The target is an HxlR family transcriptional regulator: MKRMPTSCPAEITLHVIGERWKVVIPWFLLQKTMRFSDLLHSMNGITQKMLTQQLKELERDRIVHRTVYPQVPPKVEYSLTPLGRSLEPIVEAMHRWGD

The starting antibody Fv, with its heavy chain (HC) and light chain (LC) each numbered sequentially: VH: EVQLVESGGGLVQPGGSLRLSCAASGFTFSNYAMNWVRQAPGKGLEWVGEILNSGSRYTTHYAESVKGRFTISRDDSKNSLYLQMNSLKTEDTAVYYCARLSDYFPYIFGGDYEMPPWGQGTTVTVSS VL: DIVMTQTPLSLSVTPGQPASISCKSSQSLRYGRDATPLNWVLQKPGQSPQRLIYEVSNRDSGVPDRFSGSGSGTDFTLKISRVEAEDVGVYYCMQELILYTFGQGTKLEIK

Structure prediction before any mutation:
């Protein structure tokens, strides 16, 4: 992840989680490892296309880990990386504020 | 082998109705959104509509030119896609293709990447 | 609705020479942070269409490396570095940001 020039380190955080779904997805994955359908049904208003794109971006940013089990049919799960789990205090604070 | 095979084309008078079918094989049909695309004689490709998978509650969308006249449906137990065409106009004369246009579904289901398939087309002629 | 405009609509090329096709969208095709769902589709004579390039620049399996796509935002280009006889057909750009829209098509012929 490329660091921005900074007078406020929070801008680096916003680069990663500055969109609605970029906070909501980690919040659910803090609870447990989930399949695509679990995430889709837990999040009101997201489409399969949007969730796919959000997961690809979170994976590229090393926040989410996608595990493909080589079986027939394949099983795919999503979990947080150690970096992703380090966002827990921020994600939980945002959740509490919104309550 | 991944295949899409359209059928049901023919000659029909303006104002008439026709139902097209598309039989899918070689892939897990129920996982994918499906599309109809048409091509009038000597013209380019025009998207007609889509039907999403059960994960998106089979939501449909239509091009403005066919909205209200055409209805897309699917039967996942028969690996089949349908296009019901009502109130047909001469402008609806075209080859109609069944196609899988989006390719993000392998990401969802962990499948191997493959080129999104198109069928061979079925011809609809609307003429008096 | 997103309108896709191709230029030229017809192109006649001597074998071995390059070809370039432009596609412009009526609005930006950016999706999420990094995606641009702009595809190129080829319909060879007497055949069904098939995709050549997805996400602006990614070649589908089996597509020769003489085909390349580029562009961003609203302006996109398909290039063929050296046209061969098998490349004849009609080339369409297609957006899948909001539903689907094809360009008018560019007919490529060999001189």
């Amino acid at each position: 992840m490329k660091r921005m020039p900074t007078s406020c380190p929070a801008e680096i955080t916003l680069h990663v989680i500055g969109e609605r779904w970029k906070v909501v997805i980690p919040w659910f994955l803090l609870q447990k490892t989930m399949r695509f359908s679990d995430l889709l049904h837990s999040m009101n208003g997201i489409t399969q296309k949007m969730l796919t794109q959000q997961l690809k971006e979170l994976e590229r940013d090393r926040i989410v880990h996608r595990t493909v089990y080589p079986q027939v049919p394949p099983k795919v799960e999503y979990s947080l990386t150690p970096l992703g789990r380090s966002l827990e205090p921020i994600v939980e604070a945002m959740h509490r504020w919104g309550d | 082998e991944v295949q899409l095979v359209e059928s049901g084309g023919g000659l029909v008078q303006p104002g008439g109705s026709l139902r097209l079918s598309c039989a899918a094989s070689g892939f897990t049909f129920s996982n994918y959104a499906m599309n109809w695309v048409r091509q009038a004689p000597g013209k380019g490709l025009e998207w007609v509509g889509e039907i999403l998978n059960s994960g998106s509650r089979y939501t449909t969308h239509y091009a403005e030119s066919v909205k209200g006249r055409f209805t897309i449906s699917r039967d996942d137990s028969k690996n089949s896609l349908y296009l019901q065409m009502n109130s047909l106009k001469t402008e609806d004369t075209a080859v109609y293709y069944c196609a899988r246009l989006s390719d993000y579904f392998p990401y969802i289901f962990g499948g191997d990447y493959e080129m999104p398939p198109w069928g061979q087309g079925t011809t609809v002629t609307v003429s008096s | 609705d997103i309108v896709m405009t191709q230029t030229p609509l017809s192109l006649s090329v001597t074998p071995g020479q390059p070809a370039s096709i432009s596609c412009k969208s009526s609005q930006s095709l950016r999706y999420g942070r990094d995606a641009t769902p702009l595809n190129w589709v080829l319909q060879k004579p007497g055949q069904s269409p098939q995709r050549l390039i997805y996400e602006v620049s990614n070649r589908d399996s089996g597509v020769p490396d003489r085909f390349s796509g580029s562009g961003s935002g609203t302006d996109f280009t398909l290039k063929i570095s050296r046209v061969e006889a098998e490349d004849v057909g009609v080339y369409y750009c297609m957006q899948e940001l909001i539903l689907y829209t094809f360009g008018q098509g560019t007919k490529l012929e060999i001189k």

Structures and outcomes here are computed rather than measured, with each mutation's effect inferred from how a prediction model rates the interface.

## Mutant 1

Q: What happens with HC Tyr104 to Lys and HC Phe109 to Tyr?

A: Computed binding drops sharply, and no reliable pose emerges. HC Tyr104 lies against target Gln48, Lys49 and Thr52, while HC Phe109 only grazes target Pro74 and Val76. Repulsion between the new lysine and target Lys49 is plausible, though neither mutation is isolated.

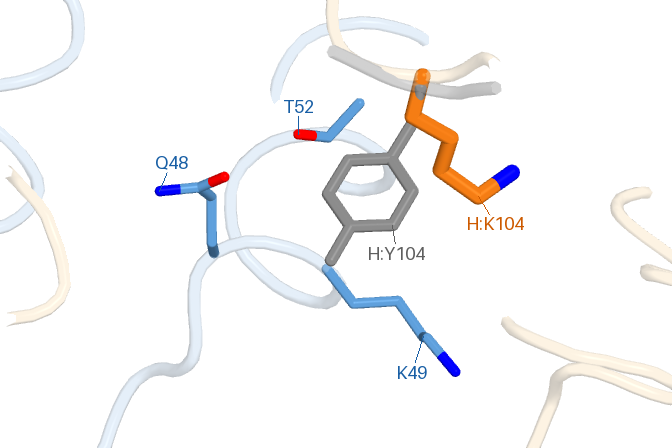
HC Tyr104 to Lys beside target Gln48, Lys49 and Thr52, with the old side chain gray, the new one orange and target residues blue. Only one of the repeated predictions is pictured each time, with dashes for its possible hydrogen bonds; the text counts only contacts that most of the models share.

## Mutant 2

Q: How about HC Phe109 to Trp with LC Tyr31 to Phe?

A: The modelled interaction gets much weaker, leaving the pose uncertain. LC Tyr31 touches target Lys49, Met50 and Gln53 and hydrogen-bonds to the Met50 backbone. Phenylalanine lacks its hydroxyl, and tryptophan adds bulk at the interface's edge. Either could be responsible.

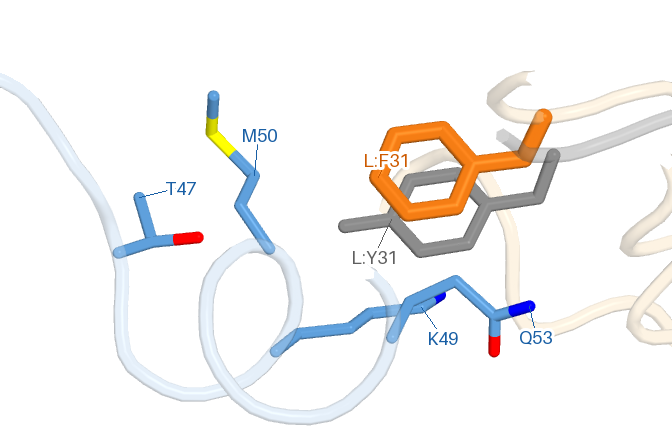
LC Tyr31 to Phe near target Lys49, Met50 and Gln53.

## Mutant 3

Q: What does LC Asp34 to Trp do?

A: This mutant is expected to be a far weaker binder. The aspartate, in CDR-L1, forms a salt bridge with target Arg60. A large neutral ring cannot replace that pairing and may not fit, although there is no dependable pose to check.

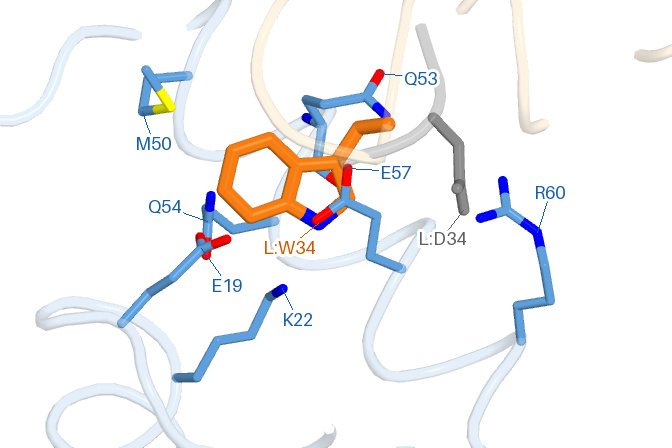
LC Asp34 to Trp, overlaid on the earlier pose, near target Glu57 and Arg60.

## Mutant 4

Q: How do HC Asn53 to His and HC Gly55 to Phe fare?

A: The modelled interface deteriorates. In CDR-H2, histidine keeps the hydrogen bond to target Gln48, while phenylalanine settles against target Ser37 and Leu40 and bonds through its backbone to His41. However, HC Tyr104 and LC Leu97 lose contacts with target Lys49, which may outweigh the gains.

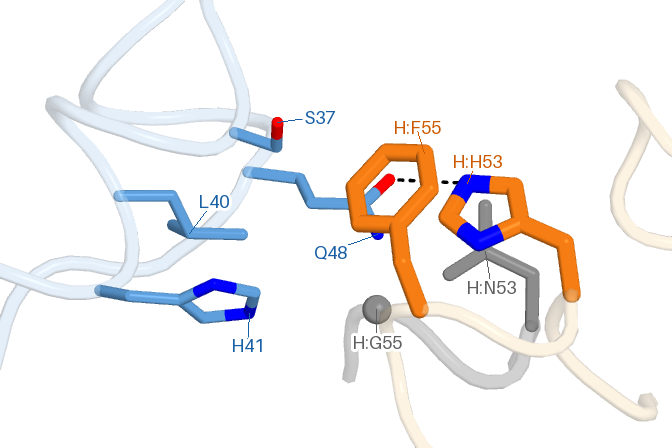
HC Gly55 to Phe and HC Asn53 to His, with target Ser37, Leu40, His41 and Gln48.

## Mutant 5

Q: What follows from HC Ser56 to Gly?

A: Computed binding goes up, and this becomes the current lead. The serine's hydrogen bond to target Gln48 disappears, as does HC Ile108's packing against that residue. These losses do not explain the gain; perhaps glycine lets CDR-H2 adopt an easier backbone shape.

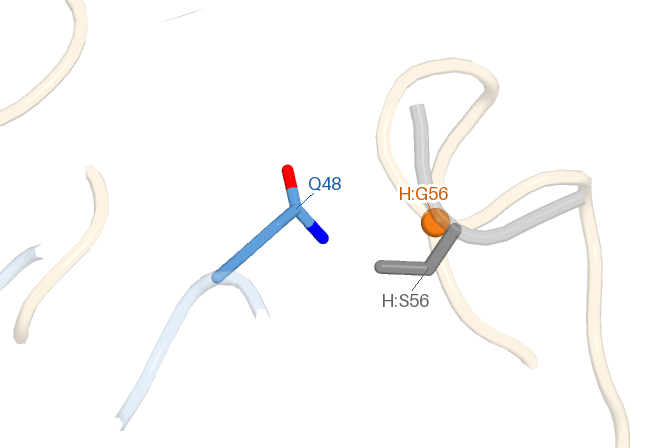
HC Ser56 to Gly beside target Gln48.

## Mutant 6

Q: What about HC Tyr107 to Thr with LC Arg33 to Gln?

A: The pair is far inferior to the current lead by the score, with no trustworthy pose. HC Tyr107, in CDR-H3, nestles among target Thr52, Leu55, Lys56, Arg66 and Tyr78 and hydrogen-bonds to Glu59. LC Arg33 forms a salt bridge with target Asp61. Threonine lacks the reach and glutamine the charge, so both may contribute.

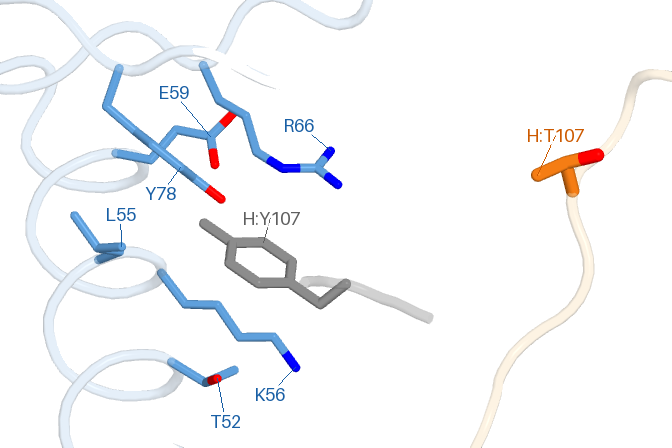
HC Tyr107 to Thr, overlaid on the earlier pose, near target Leu55, Glu59, Arg66 and Tyr78.

## Mutant 7

Q: Where do HC Tyr107 to Asp and LC Asp34 to Tyr rank?

A: Predicted binding falls steeply, and the binder cannot be placed reliably. One mutation swaps a well-packed ring for a short acid, which is costly to bury. The other removes the charge that pairs with target Arg60.

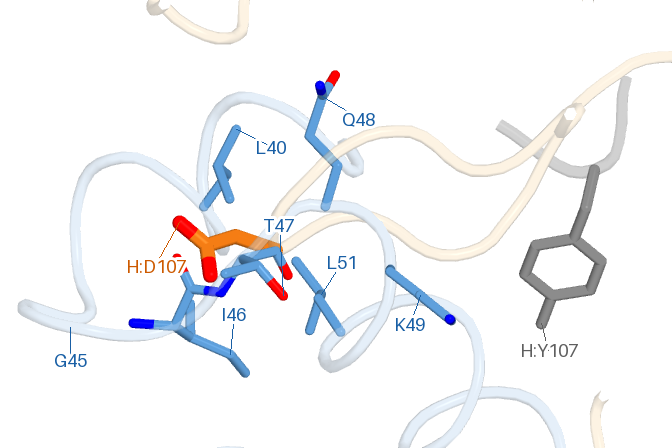
HC Tyr107 to Asp, overlaid on the earlier pose, with target Leu40, Gln48 and Lys49.

## Mutant 8

Q: And HC Tyr107 to Gly with LC Asp34 to Val?

A: The modelled interaction becomes far weaker, and its geometry is unresolved. Glycine offers no side chain to lay against target Leu55 and Tyr78, and valine cannot form a salt bridge with target Arg60. Their separate costs are unknown.

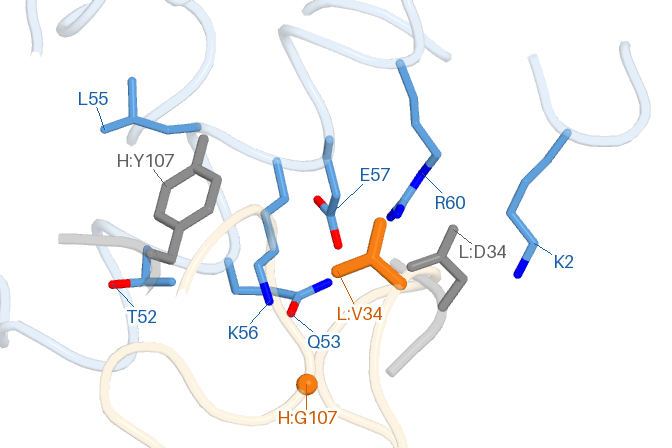
HC Tyr107 to Gly and LC Asp34 to Val, overlaid on the earlier pose, with target Leu55, Lys56 and Arg60.

## Mutant 9

Q: What comes of HC Tyr107 to Asp with LC Ala35 to Ser?

A: A much weaker binder is expected, without a settled pose. LC Ala35 rests against target Gln53, where serine would add a hydroxyl. Losing the tyrosine's broad packing seems the larger disturbance, but this pair cannot establish that.

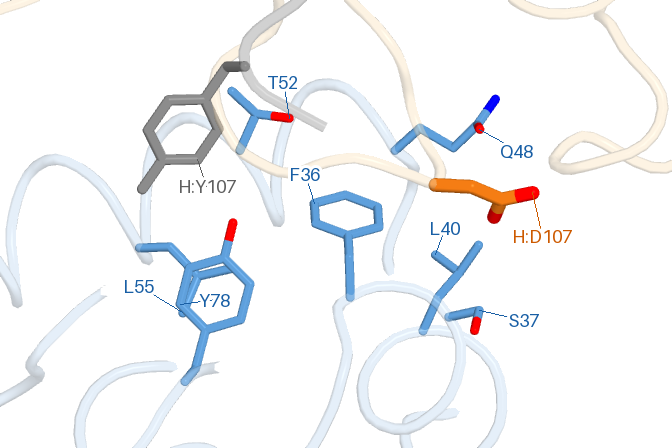
HC Tyr107 to Asp, overlaid on the earlier pose, with target Phe36, Thr52, Leu55 and Tyr78.

## Mutant 10

Q: How does HC Tyr104 to Arg combine with HC Tyr107 to Phe?

A: Computed binding goes down a long way, and no credible pose remains. Arginine would put positive charge near target Lys49, as lysine would in mutant 1. Phenylalanine keeps the ring but lacks the hydroxyl for target Glu59. Either change could matter.

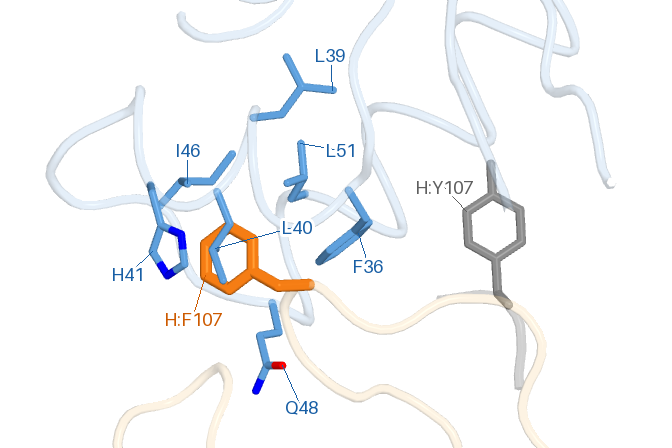
HC Tyr107 to Phe, overlaid on the earlier pose, with target Phe36, Leu40 and Gln48.

## Mutant 11

Q: What about HC Tyr104 to Glu with LC Pro37 to Phe?

A: The modelled interface improves, and both mutations join the current lead. Glutamate keeps the tyrosine's contact with target Lys49 and Thr52 and adds a salt bridge to that lysine. Phenylalanine also leans on target Lys49, whereas proline made no steady contact.

Lysine has a charged tip on a greasy stalk, so an acid and a ring plausibly suit it, though neither earns sole credit. Elsewhere, HC Gly55 and HC Arg57 engage target His41, while LC Tyr31 loses its bond to the target Met50 backbone.

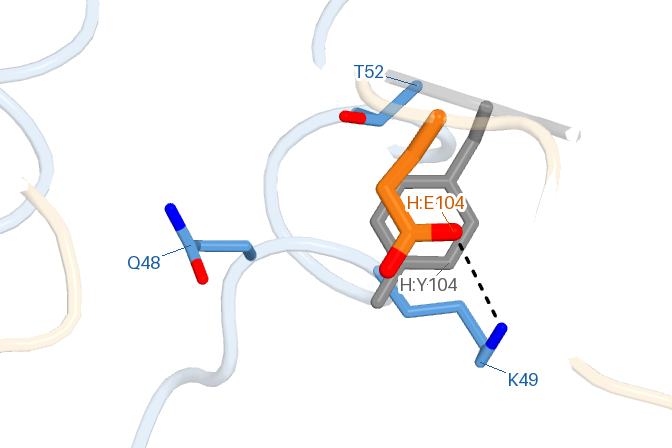
HC Tyr104 to Glu beside target Gln48, Lys49 and Thr52.

## Mutant 12

Q: What do LC Phe37 to Arg and LC Glu96 to His do?

A: They weaken the modelled interaction. Arginine only skims target Lys49, where the ring sat snugly, and histidine trades LC Glu96's salt bridge to that lysine for a backbone hydrogen bond. HC Glu104's bridge goes too. The lysine's surroundings become less acidic and less well packed, and the combination may explain the decline.

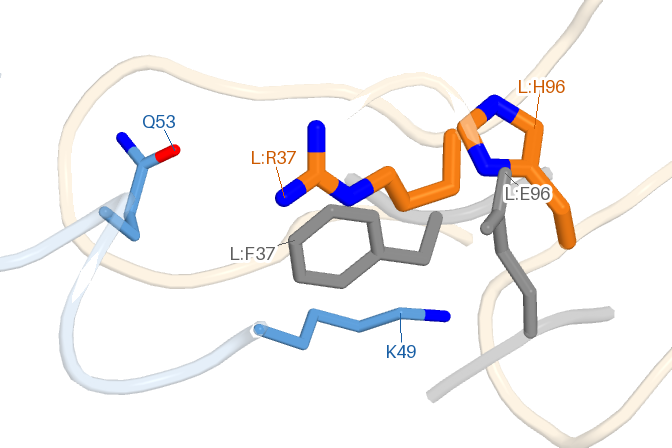
LC Glu96 to His and LC Phe37 to Arg, with target Lys49 and Gln53.

## Mutant 13

Q: How does LC Tyr31 to Phe fare alone?

A: Computed binding is essentially unchanged, so the current lead stays. The ring still covers target Met50 and Gln53, and packing against target Gln54 replaces a hydrogen bond to it. The hydroxyl looks dispensable here. That casts suspicion on HC Phe109 to Trp in mutant 2, although the background differs.

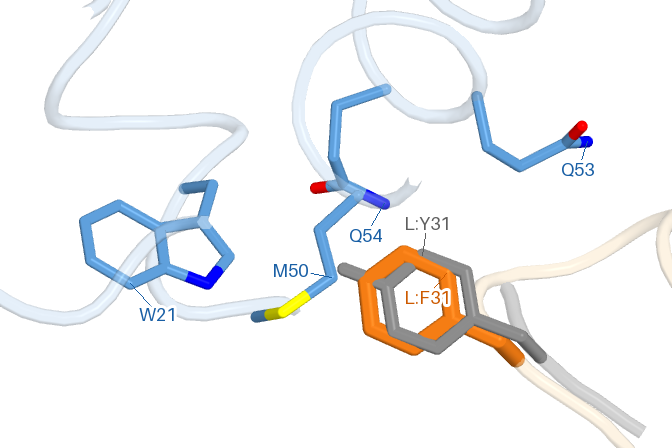
LC Tyr31 to Phe among target Trp21, Met50, Gln53 and Gln54.

## Mutant 14

Q: And HC Tyr107 to Asp alone?

A: The modelled interface deteriorates severely. The pose shifts, and aspartate pairs with target Arg35 instead of occupying the tyrosine's site by target Leu55, Arg66 and Tyr78. HC Asn53 and HC Gly55 also lose their hydrogen bonds to the target. This single mutation suggests that the tyrosine anchors the whole arrangement.

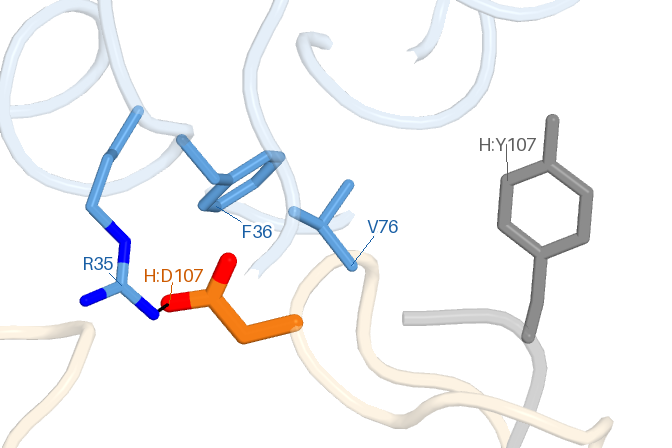
HC Tyr107 to Asp, with the old binder overlaid on the new pose, near target Arg35, Phe36 and Val76.

## Mutant 15

Q: What happens with HC Leu52 to Glu and HC Gly55 to Ile?

A: This mutant is expected to be a stronger binder and becomes the current lead. Isoleucine keeps glycine's backbone bond to target His41 and adds packing against target Phe36, Ser37, Leu40 and Gln48. HC position 52 merely brushes target Gln48 before and after. Covering the partly hydrophobic patch is therefore the likelier cause, though unproven. Mutant 4, which includes phenylalanine here, cautions that bulk alone may not suffice.

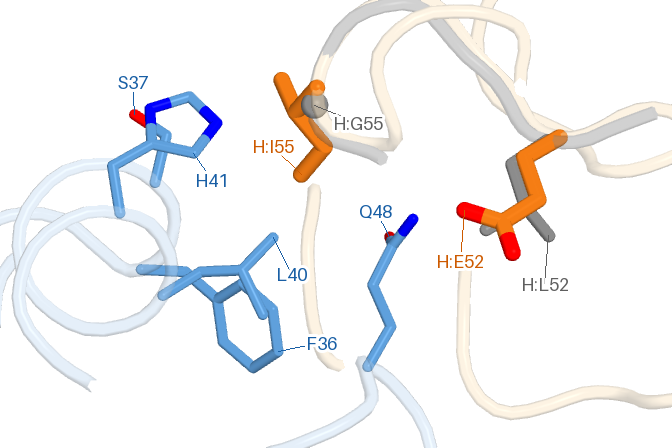
HC Gly55 to Ile and HC Leu52 to Glu, with target Phe36, Leu40, His41 and Gln48.

## Mutant 16

Q: Where do LC Arg33 to Tyr and LC Glu96 to Arg rank?

A: They are about level by the score and are not carried forward. Tyrosine replaces the salt bridge to target Asp61 with a hydrogen bond and lies against target Lys2, Glu57, Arg60 and Asp61. The new arginine brings like charge near target Lys49, which loses its bridges to both LC Glu96 and HC Glu104. Gains may offset losses, or those bridges may matter less than they appear to.

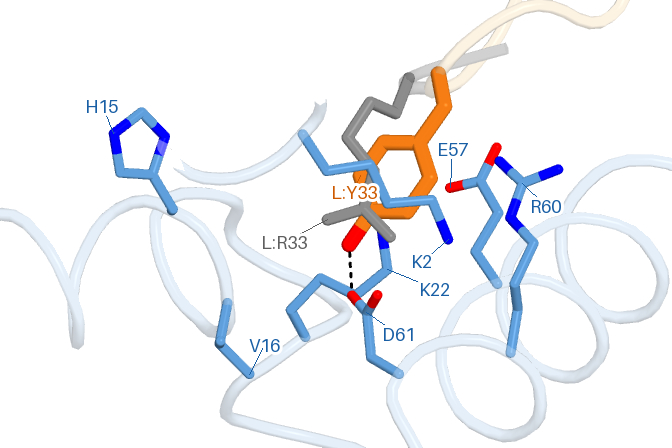
LC Arg33 to Tyr near target Lys2, His15, Glu57, Arg60 and Asp61.

## Mutant 17

Q: How about HC Ile108 to Val with LC Phe37 to Tyr?

A: Computed binding goes down. The shorter valine still touches target Phe36 but loses isoleucine's contact with target Gln48. Tyrosine rests on target Lys49 as phenylalanine does. The lost packing is the visible difference, but the added hydroxyl could also carry a cost.

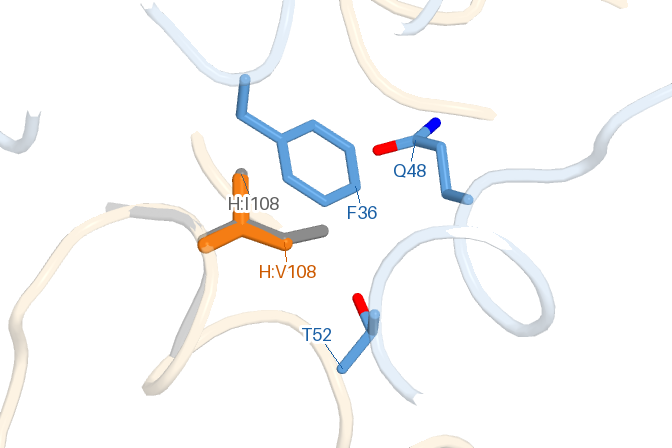
HC Ile108 to Val beside target Phe36, Gln48 and Thr52.

## Mutant 18

Q: What comes of HC Asn53 to His with HC Ile108 to Gly?

A: The modelled interaction gets drastically weaker, with no convincing pose. Glycine removes the side chain that meets target Phe36 and Gln48, and may loosen CDR-H3. Histidine preserves asparagine's bond to target Gln48 in mutant 4, so glycine is the likelier culprit, although both mutants carrying this histidine decline.

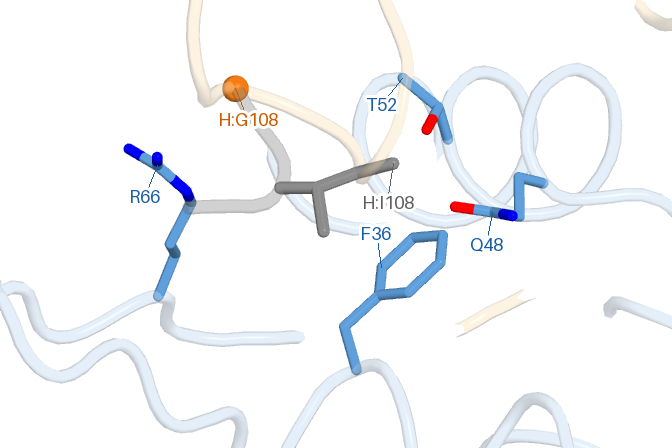
HC Ile108 to Gly, overlaid on the earlier pose, with target Phe36, Gln48, Thr52 and Arg66.

## What the predictions favor

Mutant 15 ranks highest, with predicted binding far above the start. It carries HC Leu52 to Glu, HC Gly55 to Ile, HC Ser56 to Gly, HC Tyr104 to Glu and LC Pro37 to Phe.

Its sequence: VH: EVQLVESGGGLVQPGGSLRLSCAASGFTFSNYAMNWVRQAPGKGLEWVGEIENSIGRYTTHYAESVKGRFTISRDDSKNSLYLQMNSLKTEDTAVYYCARLSDEFPYIFGGDYEMPPWGQGTTVTVSS VL: DIVMTQTPLSLSVTPGQPASISCKSSQSLRYGRDATFLNWVLQKPGQSPQRLIYEVSNRDSGVPDRFSGSGSGTDFTLKISRVEAEDVGVYYCMQELILYTFGQGTKLEIK

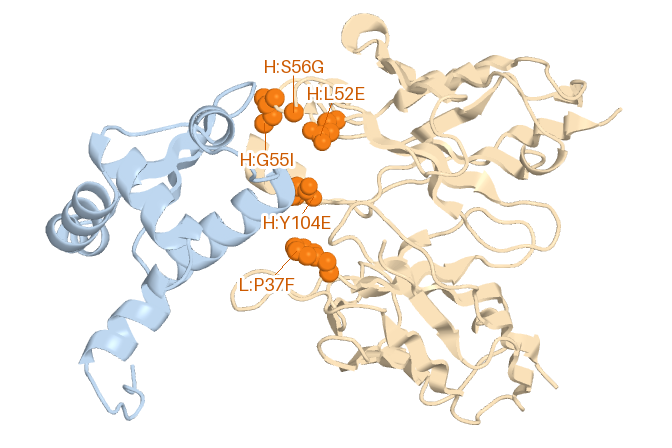
The final complex, with the target pale blue, the binder pale orange and side chains that differ from the start as orange spheres.

Single mutations give the clearest guidance. The predictions favor HC Tyr107 against target Leu55, Arg66 and Tyr78, the small acid LC Asp34 opposite target Arg60, and glycine over serine at HC 56. At LC 31, either tyrosine or phenylalanine covers target Met50 and Gln53.

Paired mutations suggest isoleucines at HC 55 and HC 108 for the patch around target Phe36, and HC Glu104 with LC Phe37 for target Lys49. HC Asn53 supplies a polar partner for target Gln48, while LC 33 and LC 96 tolerate at least one joint change.

The predictions argue against shrinking HC 107 or HC 108, replacing LC Asp34 with a hydrophobic side chain, or placing positive charge at HC 104 or LC 37.